# Fitting a nanobody to an AraC-like regulator

The surface this nanobody covers is built mostly from helices, with a few loop residues alongside, and it mixes aromatic and aliphatic side chains with charged ones. It belongs to the HTH araC/xylS-type domain of a putative AraC-like transcription regulator from Streptomyces antibioticus.

The target sequence: ASALTFLHRDPAHSWTVAELASAAAVSRSTLAARFKATVGQGPLEYLTRWRIELTARQLREGSAPLAAIAHSVGYGSESALSVAFKRVLGMNPGDYRKH

The starting nanobody: QLQLVESGGGLVQAGGSLRLSCTASGFRFYMGWFRQGPGKEREFVASIRSLGGSTNYADSVKGRFTISRDNAKNTLYLQMNSLKSEDTAVYYCAATTRLPRDGILRESDAEYWGKGTRVTVSS

In silico complex, binder last:
Amino acid sequence: ASALTFLHRDPAHSWTVAELASAAAVSRSTLAARFKATVGQGPLEYLTRWRIELTARQLREGSAPLAAIAHSVGYGSESALSVAFKRVLGMNPGDYRKH
Amino acid sequence: QLQLVESGGGLVQAGGSLRLSCTASGFRFYMGWFRQGPGKEREFVASIRSLGGSTNYADSVKGRFTISRDNAKNTLYLQMNSLKSEDTAVYYCAATTRLPRDGILRESDAEYWGKGTRVTVSS
Repeated sequence: ASALTFLHRDPAHSWTVAELASAAAVSRSTLAARFKATVGQGPLEYLTRWRIELTARQLREGSAPLAAIAHSVGYGSESALSVAFKRVLGMNPGDYRKH
Repeated sequence: QLQLVESGGGLVQAGGSLRLSCTASGFRFYMGWFRQGPGKEREFVASIRSLGGSTNYADSVKGRFTISRDNAKNTLYLQMNSLKSEDTAVYYCAATTRLPRDGILRESDAEYWGKGTRVTVSS
């Protein structure tokens, strides 16, 4: 299975580049090259954006508290998710839910 | 606060090619191109999902235009081939944090717009 498949299937797992490369049976340099060629970013940056997309969907489609969303997508705290969410989308999760 | 800056417009003869660029100051889930021809309403041209790269095109441009994205440069492109006089328009870059269920970026979904770049196709 491709590294992309692992990230999509288990976004909450605490992936490292080394672990992801091992799971996909490629070297770390090959993994980095494939991600840059395919999606234009490294695998951990891709994972961050995927987690933020999943968060955005949950904020739009339900009423789960932010702490629960954070744990479901792989963040250790609501605060950690909020920092990442704002960095990626330029707005707080609460503001996103309201728009 | 998201800045979208288009470039690459100009005058080109029918049958020719032109590549538009749009540099974004940040990530959004969907980006796309719209255009407004003389005396016409602004219309959808093409969109791309930032993660995964799936694309949609207006019927009038399918096979001639290709949308793409360089995430490292945070830049959206529109490659326009086999240009026709009907393609004359101001082309606008658009972006959104919305997640359309069918994957199609509608004008009403677009939260951020560039100022546009003019394309004139002479016959």

Every structure and outcome here comes from computation, and none has been measured. Residues are numbered sequentially along each chain, without an antibody numbering scheme. Each candidate makes a pair of swaps in the parent, the best design so far, and is compared with it.

## Candidate 1: Arg28Ile and Glu111Ser

Arg28Ile and Glu111Ser together have a strongly negative predicted effect. In the parent, binder Arg28 only grazes target Val88 and Leu89, while binder Glu111 hydrogen-bonds to target His99. Serine may be too short to keep that bond, but the candidate cannot be placed reliably on the target, so its contacts are unknown.

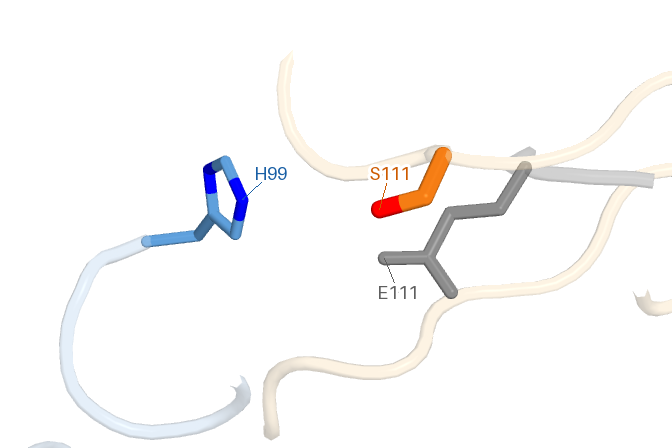
Glu111Ser beside target His99, with the old side chain in gray, the new one in orange and the target in blue. Here and below, any dashes link polar atoms that lie close in one sampled model; only those that persist from model to model count as bonds in the text.

## Candidate 2: Phe27Ala and Thr97Asn

Phe27Ala with Thr97Asn is predicted to destabilize the complex severely, leaving no dependable binding geometry. The parent's Phe27 rests against target Arg49 and Val88, and alanine removes its ring. Binder Thr97 lies against target Tyr96, bonds to it through the backbone and also hydrogen-bonds to target His99. A disturbance at either site could be responsible.

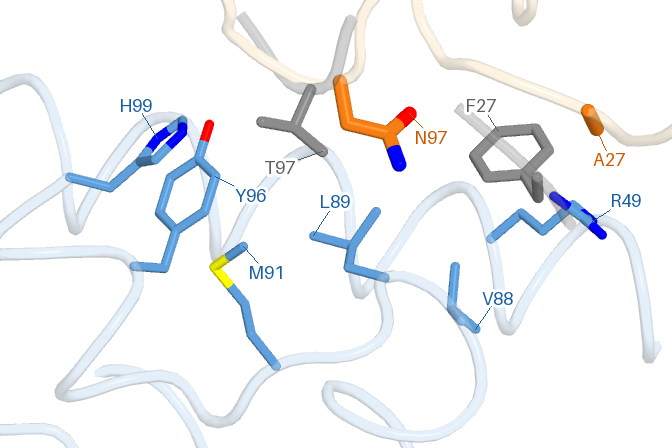
Thr97Asn and Phe27Ala among target Arg49, Val88, Tyr96 and His99.

## Candidate 3: Arg49Gln and Thr97Leu

The predicted effect of Arg49Gln plus Thr97Leu is large and negative. Binder Arg49 forms a salt bridge with target Glu53, which neutral glutamine cannot reproduce. Leucine also brings more bulk to the spot beside target Tyr96. With no trustworthy model of the new complex, both explanations remain open.

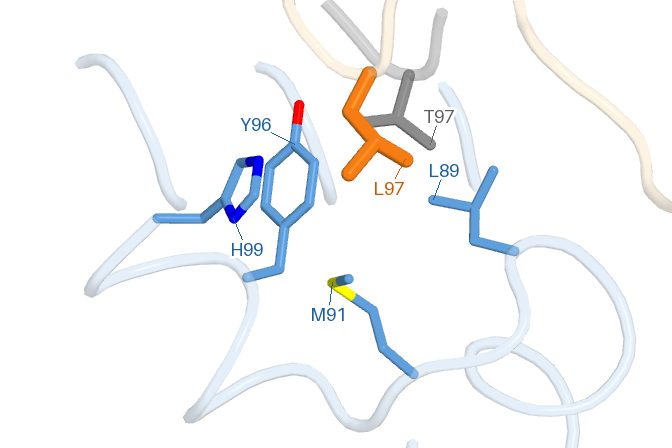
Thr97Leu near target Leu89, Met91, Tyr96 and His99.

## Candidate 4: Arg28Ala and Arg49Lys

Arg28Ala and Arg49Lys are predicted to stabilize the complex. Lysine keeps the salt bridge to target Glu53, though it still sits near the like charge of target Arg57. Alanine gives up only a glancing contact.

Elsewhere, binder Thr97 shifts its packing from target Tyr96 to Leu89, and binder Leu99 gains a backbone hydrogen bond to target Arg60, although binder Arg101 now approaches that same positive residue. The benefit may come from this resettling, and neither swap can be credited alone. Both carry forward.

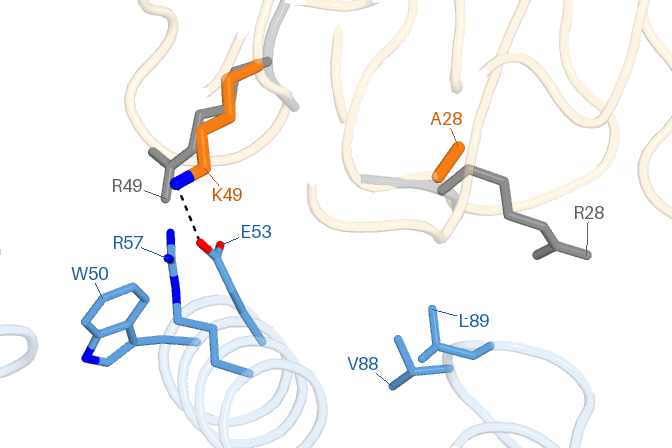
Arg49Lys and Arg28Ala with target Trp50, Glu53, Arg57, Val88 and Leu89.

## Candidate 5: Leu51Thr and Pro100Trp

For Leu51Thr with Pro100Trp, the prediction is strongly negative, and the binder's placement becomes uncertain. The parent's Leu51 nestles among target Tyr46, Arg49, Trp50 and Glu53, a site that smaller, more polar threonine probably fills poorly. Binder Pro100 only brushes target Arg60, but replacing a proline could alter the shape of its loop.

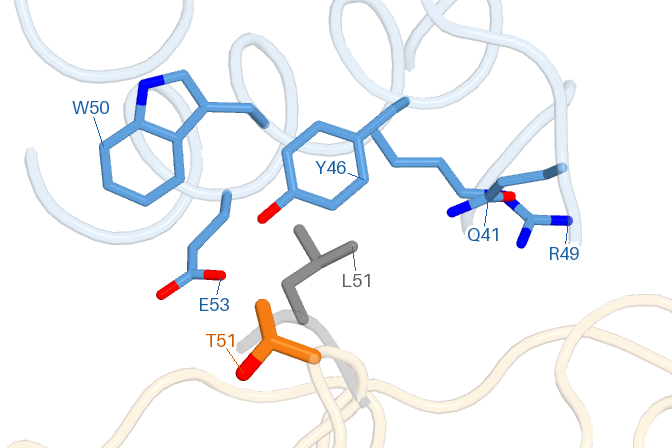
Leu51Thr laid onto the parent's pose, near target Tyr46, Arg49, Trp50 and Glu53.

## Candidate 6: Phe27Val and Arg98Val

Combining Phe27Val and Arg98Val is predicted to destabilize the complex greatly. In this parent, Phe27 covers target Arg49, Val88 and Leu89, and binder Arg98 leans on target His99. Valine shortens both side chains and may leave those surfaces exposed, though no reliable structure emerges to confirm it.

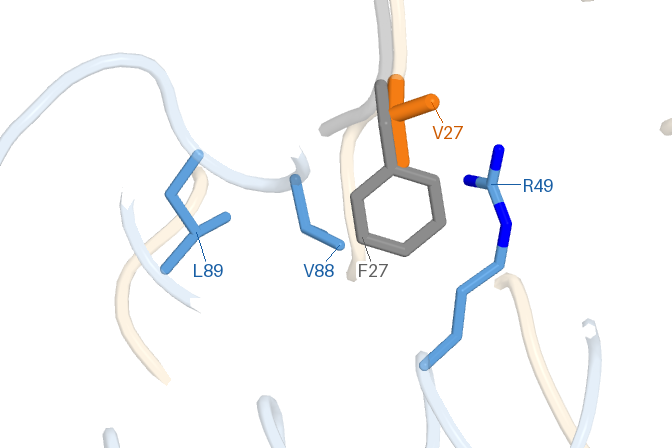
Phe27Val beside target Arg49, Val88 and Leu89.

## Candidate 7: Gly52Ile and Thr97Val

Gly52Ile and Thr97Val have a positive predicted effect. Where glycine only skimmed target Tyr46, binder Ile52 lightly reaches target Leu4 and His8 as well. Valine has threonine's shape with a methyl in place of the hydroxyl. It keeps the contact with target Leu89 and the backbone bond to target Tyr96, and adds packing against Tyr96 and nearby His99.

The added nonpolar contact plausibly helps, as may binder Arg101 moving away from target Arg60. Binder Leu51 loses touch with target Glu53. Both swaps join the parent.

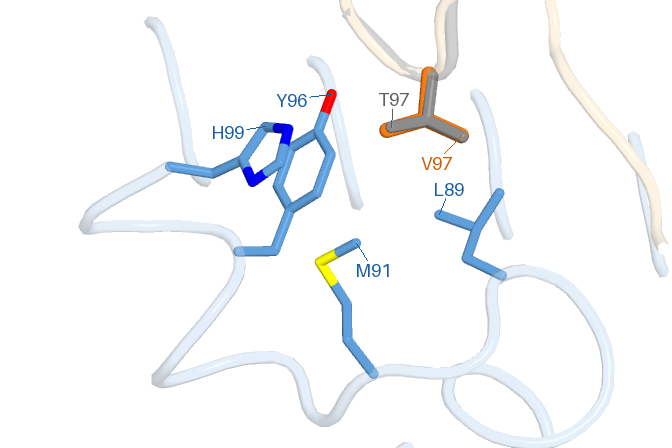
Thr97Val among target Leu89, Met91, Tyr96 and His99.

## Candidate 8: Ser50Thr and Gly53Leu

Ser50Thr paired with Gly53Leu is predicted to stabilize the complex. Neither old residue has a lasting contact with the target. Now binder Leu53 sits against target Val39, binder Thr50 grazes target Gln41, and binder Ile52 settles onto target Tyr46. A wider hydrophobic patch is a likely explanation, although the swaps are not tested separately. Both are kept.

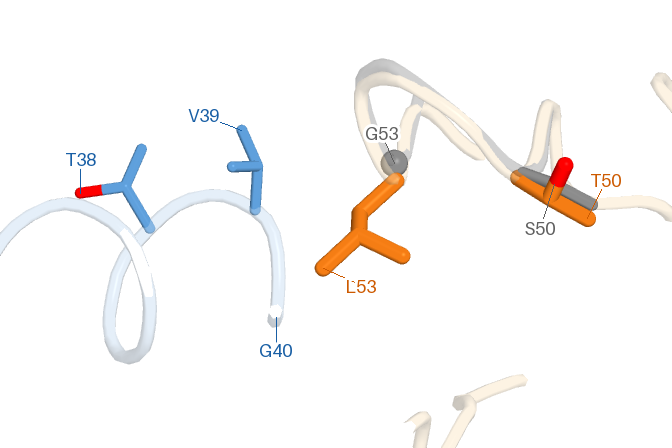
Gly53Leu and Ser50Thr near target Thr38, Val39 and Gly40.

## Candidate 9: Leu51Phe and Ile52Asp

With Leu51Phe and Ile52Asp, the predicted effect is sharply negative, and no convincing bound arrangement appears. The parent's Leu51 fits against target Tyr46, Arg49 and Trp50, where a rigid ring may be too large. Aspartate also puts a charge where binder Ile52 offered target Tyr46 a nonpolar surface.

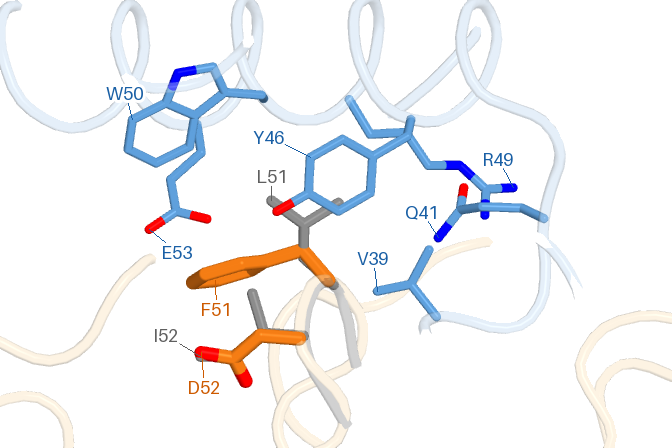
Leu51Phe and Ile52Asp overlaid on the parent's pose, with target Tyr46, Arg49 and Trp50.

## Candidate 10: Val97Tyr and Arg101Trp

Val97Tyr and Arg101Trp are predicted to destabilize the complex badly. Binder Val97 tucks against target Leu89 and Tyr96, whereas binder Arg101 has no persistent partner on the target. Crowding by the new tyrosine is therefore a reasonable suspect, but the model is too uncertain to show it.

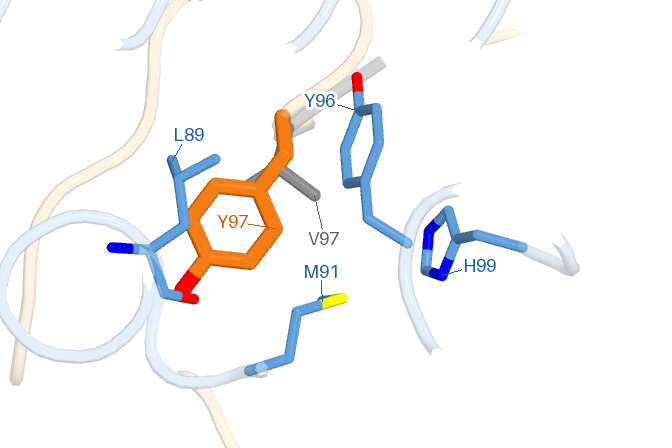
Val97Tyr placed on the parent's pose, among target Leu89, Met91, Tyr96 and His99.

## Candidate 11: Phe29Arg and Ile52Val

A large negative effect is predicted for Phe29Arg with Ile52Val. Binder Phe29 lies across target Glu53, Ala56 and Leu89. Arginine might pair with the glutamate, but would be a poor match for the nonpolar residues beside it. Valine also trims the side chain that meets target Tyr46. The new contacts cannot be assigned reliably.

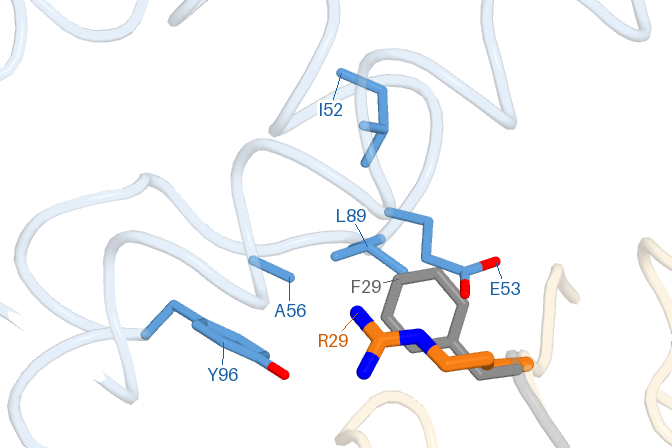
Phe29Arg superimposed on the parent's pose, beside target Ile52, Glu53, Ala56 and Leu89.

## Candidate 12: Arg98Trp and Leu99Gln

Arg98Trp plus Leu99Gln is predicted to destabilize the complex by a wide margin. Tryptophan presses against target Arg60, Tyr96 and His99, where arginine made only light contact with the last two. Glutamine keeps leucine's contacts with target Glu53 and Arg57 and its backbone bond to target Arg60, but loses target Ala56. A polar amide in this spot may cost more than the tryptophan's packing can repay.

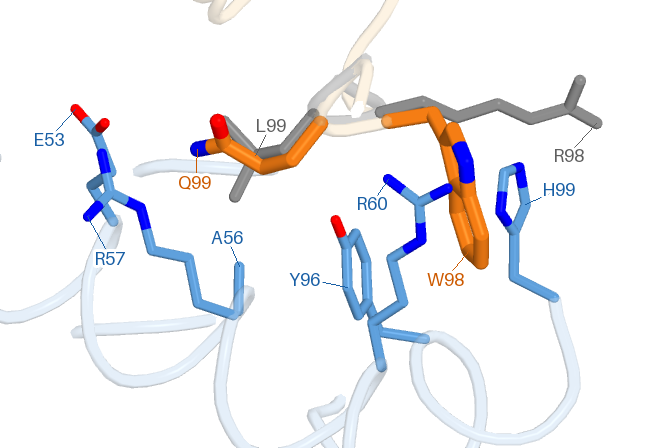
Leu99Gln and Arg98Trp with target Glu53, Ala56, Arg57, Arg60, Tyr96 and His99.

## Candidate 13: Phe29Glu and Thr50Pro

Phe29Glu and Thr50Pro give a strongly negative prediction, with no well-defined complex. Glutamate replaces the ring that covers target Ala56 and Leu89, and it would face the like charge of target Glu53. Binder Thr50 hardly meets target Gln41, but proline could distort the backbone leading into binder Leu51.

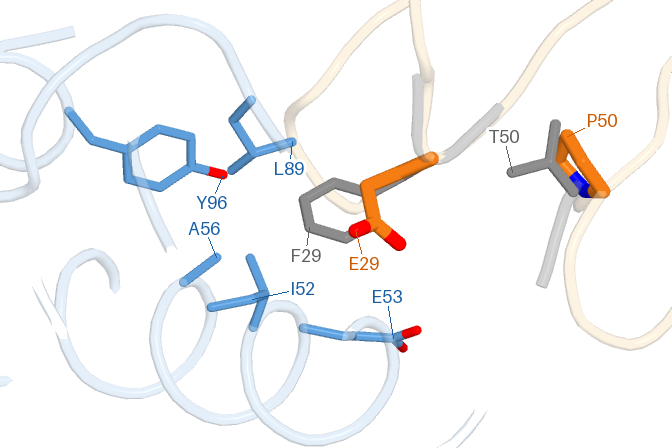
Phe29Glu and Thr50Pro laid onto the parent's pose, near target Glu53, Ala56 and Leu89.

## Candidate 14: Phe27Trp and Lys49His

The predicted effect of Phe27Trp with Lys49His is negative. Tryptophan holds on to target Arg49 and Val88 but loses Leu89. Histidine, usually neutral, makes a hydrogen bond to target Glu53 in place of the salt bridge. Binder Ile52 also trades target Tyr46 for His8. Both replacements preserve part of the old chemistry, which may explain why the loss is not larger.

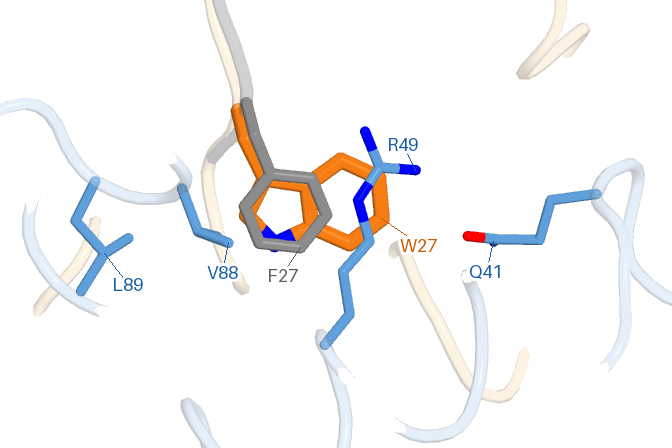
Phe27Trp beside target Gln41, Arg49, Val88 and Leu89.

## Candidate 15: Leu51Phe and Leu53Trp

Leu51Phe and Leu53Trp are predicted to destabilize the complex heavily, and the binder finds no reliable position. In the parent, these leucines meet the target's Tyr46, Arg49 and Trp50 patch and its Val39, respectively. Both replacements remain hydrophobic, which suggests that size and shape matter here too.

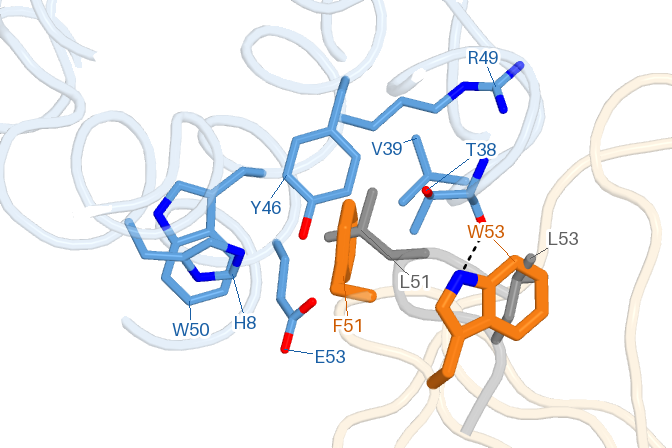
Leu51Phe and Leu53Trp among target Val39, Tyr46, Arg49 and Trp50.

## Candidate 16: Arg98Trp and Arg101Tyr

Together, Arg98Trp and Arg101Tyr have a negative predicted effect. The parent's arginines make little or no target contact, while binder Trp98 now lies against target Met91, Tyr96 and His99, and binder Tyr101 against target Arg60. These added contacts do not explain the result. The loss is smaller than when Arg98Trp comes with Leu99Gln, hinting that the leucine matters.

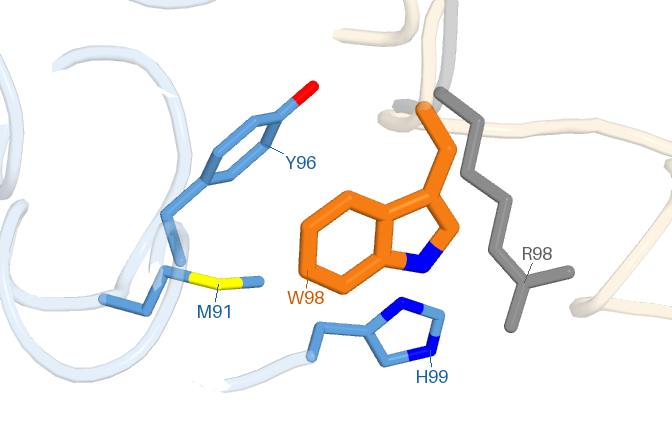
Arg98Trp next to target Met91, Tyr96 and His99.

## Candidate 17: Ile52Leu and Leu53Tyr

Ile52Leu with Leu53Tyr is predicted to destabilize the complex strongly. Binder Leu52 only skims target His8 and Tyr46, whereas isoleucine rested against Tyr46. Binder Tyr53 still meets target Val39. The altered branching at binder position 52 may loosen the fit, but such modest contact changes do not fully account for so large a loss.

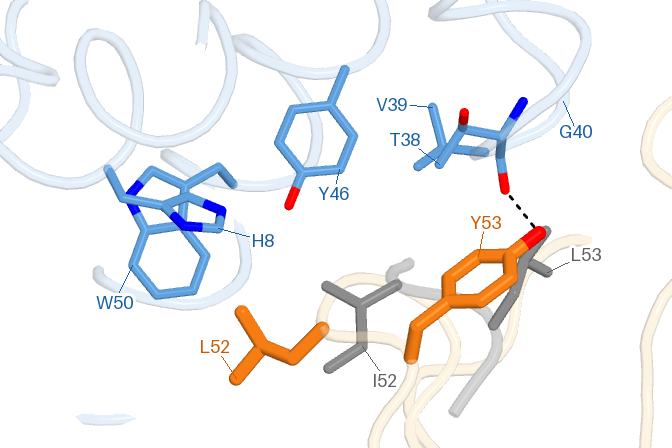
Ile52Leu and Leu53Tyr near target His8, Val39 and Tyr46.

## Candidate 18: Phe29Tyr and Lys49Asn

The prediction for Phe29Tyr and Lys49Asn is steeply negative. Asparagine cannot supply lysine's salt bridge to target Glu53, and tyrosine adds a hydroxyl to a ring that lies against target Ala56 and Leu89. Either could be costly, and the modelled complex is too doubtful to separate them.

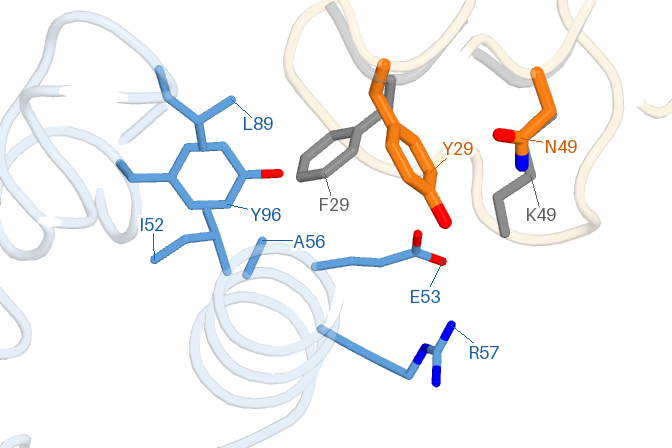
Phe29Tyr and Lys49Asn overlaid on the parent's pose, with target Glu53, Ala56, Arg57 and Leu89.

## Candidate 19: Leu51Lys and Leu99Tyr

Leu51Lys and Leu99Tyr are predicted to destabilize the complex severely, leaving its geometry unresolved. Lysine would bring a positive charge to the leucine's site against target Arg49. Tyrosine may overfill the space that binder Leu99 occupies along target Glu53, Ala56 and Arg57. The parent stands.

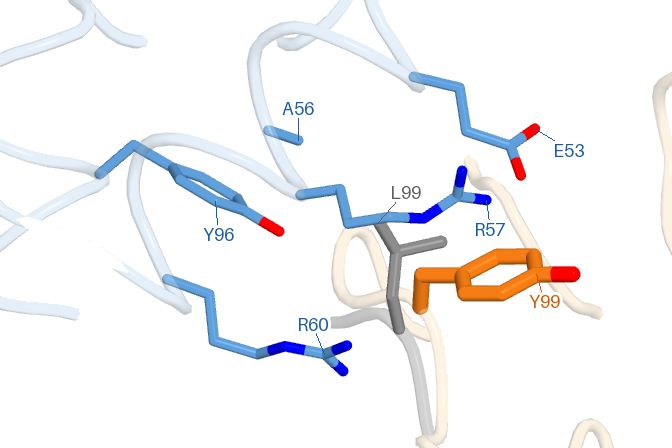
Leu99Tyr placed on the parent's pose, beside target Glu53, Ala56, Arg57 and Arg60.

## The resulting design

The best design is candidate 8, which carries Arg28Ala, Arg49Lys, Ser50Thr, Gly52Ile, Gly53Leu and Thr97Val. Its interface is modelled with confidence, and the combined predicted effect relative to the starting nanobody is strongly positive.

Its sequence: QLQLVESGGGLVQAGGSLRLSCTASGFAFYMGWFRQGPGKEREFVASIKTLILSTNYADSVKGRFTISRDNAKNTLYLQMNSLKSEDTAVYYCAATVRLPRDGILRESDAEYWGKGTRVTVSS

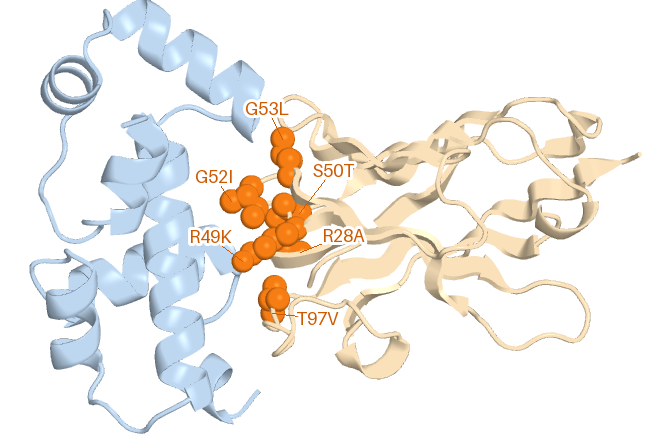
The whole final complex, with the target in pale blue, the binder in pale orange and the side chains that differ from the start as orange spheres.

## What this target wants from a binder

The predictions favor closely fitted nonpolar side chains. Binder Phe27 covers target Arg49, Val88 and Leu89, and binder Phe29 covers target Glu53, Ala56 and Leu89. The aliphatic run of binder Leu51, Ile52 and Leu53 extends from target Trp50 and Tyr46 to Val39. Compact binder Val97 suits the space by target Leu89 and Tyr96, and binder Leu99 suits the surface around target Ala56.

The favored polar contacts are a salt bridge from a positive residue at binder position 49 to target Glu53, a hydrogen bond from binder Glu111 to target His99, and backbone bonds from binder Val97 and Leu99 to target Tyr96 and Arg60, respectively.

Because the swaps come in pairs, rules for single positions are inferences. Still, the predictions argue against shrinking binder Phe27, removing the charge at binder position 49, or putting polar or charged groups at binder positions 29, 51, 52 and 99. They also disfavor aromatic rings at binder positions 51, 53, 97 and 99. Even where a ring adds contacts, as tryptophan does at binder position 98, the candidates carrying it are predicted to form a less stable complex.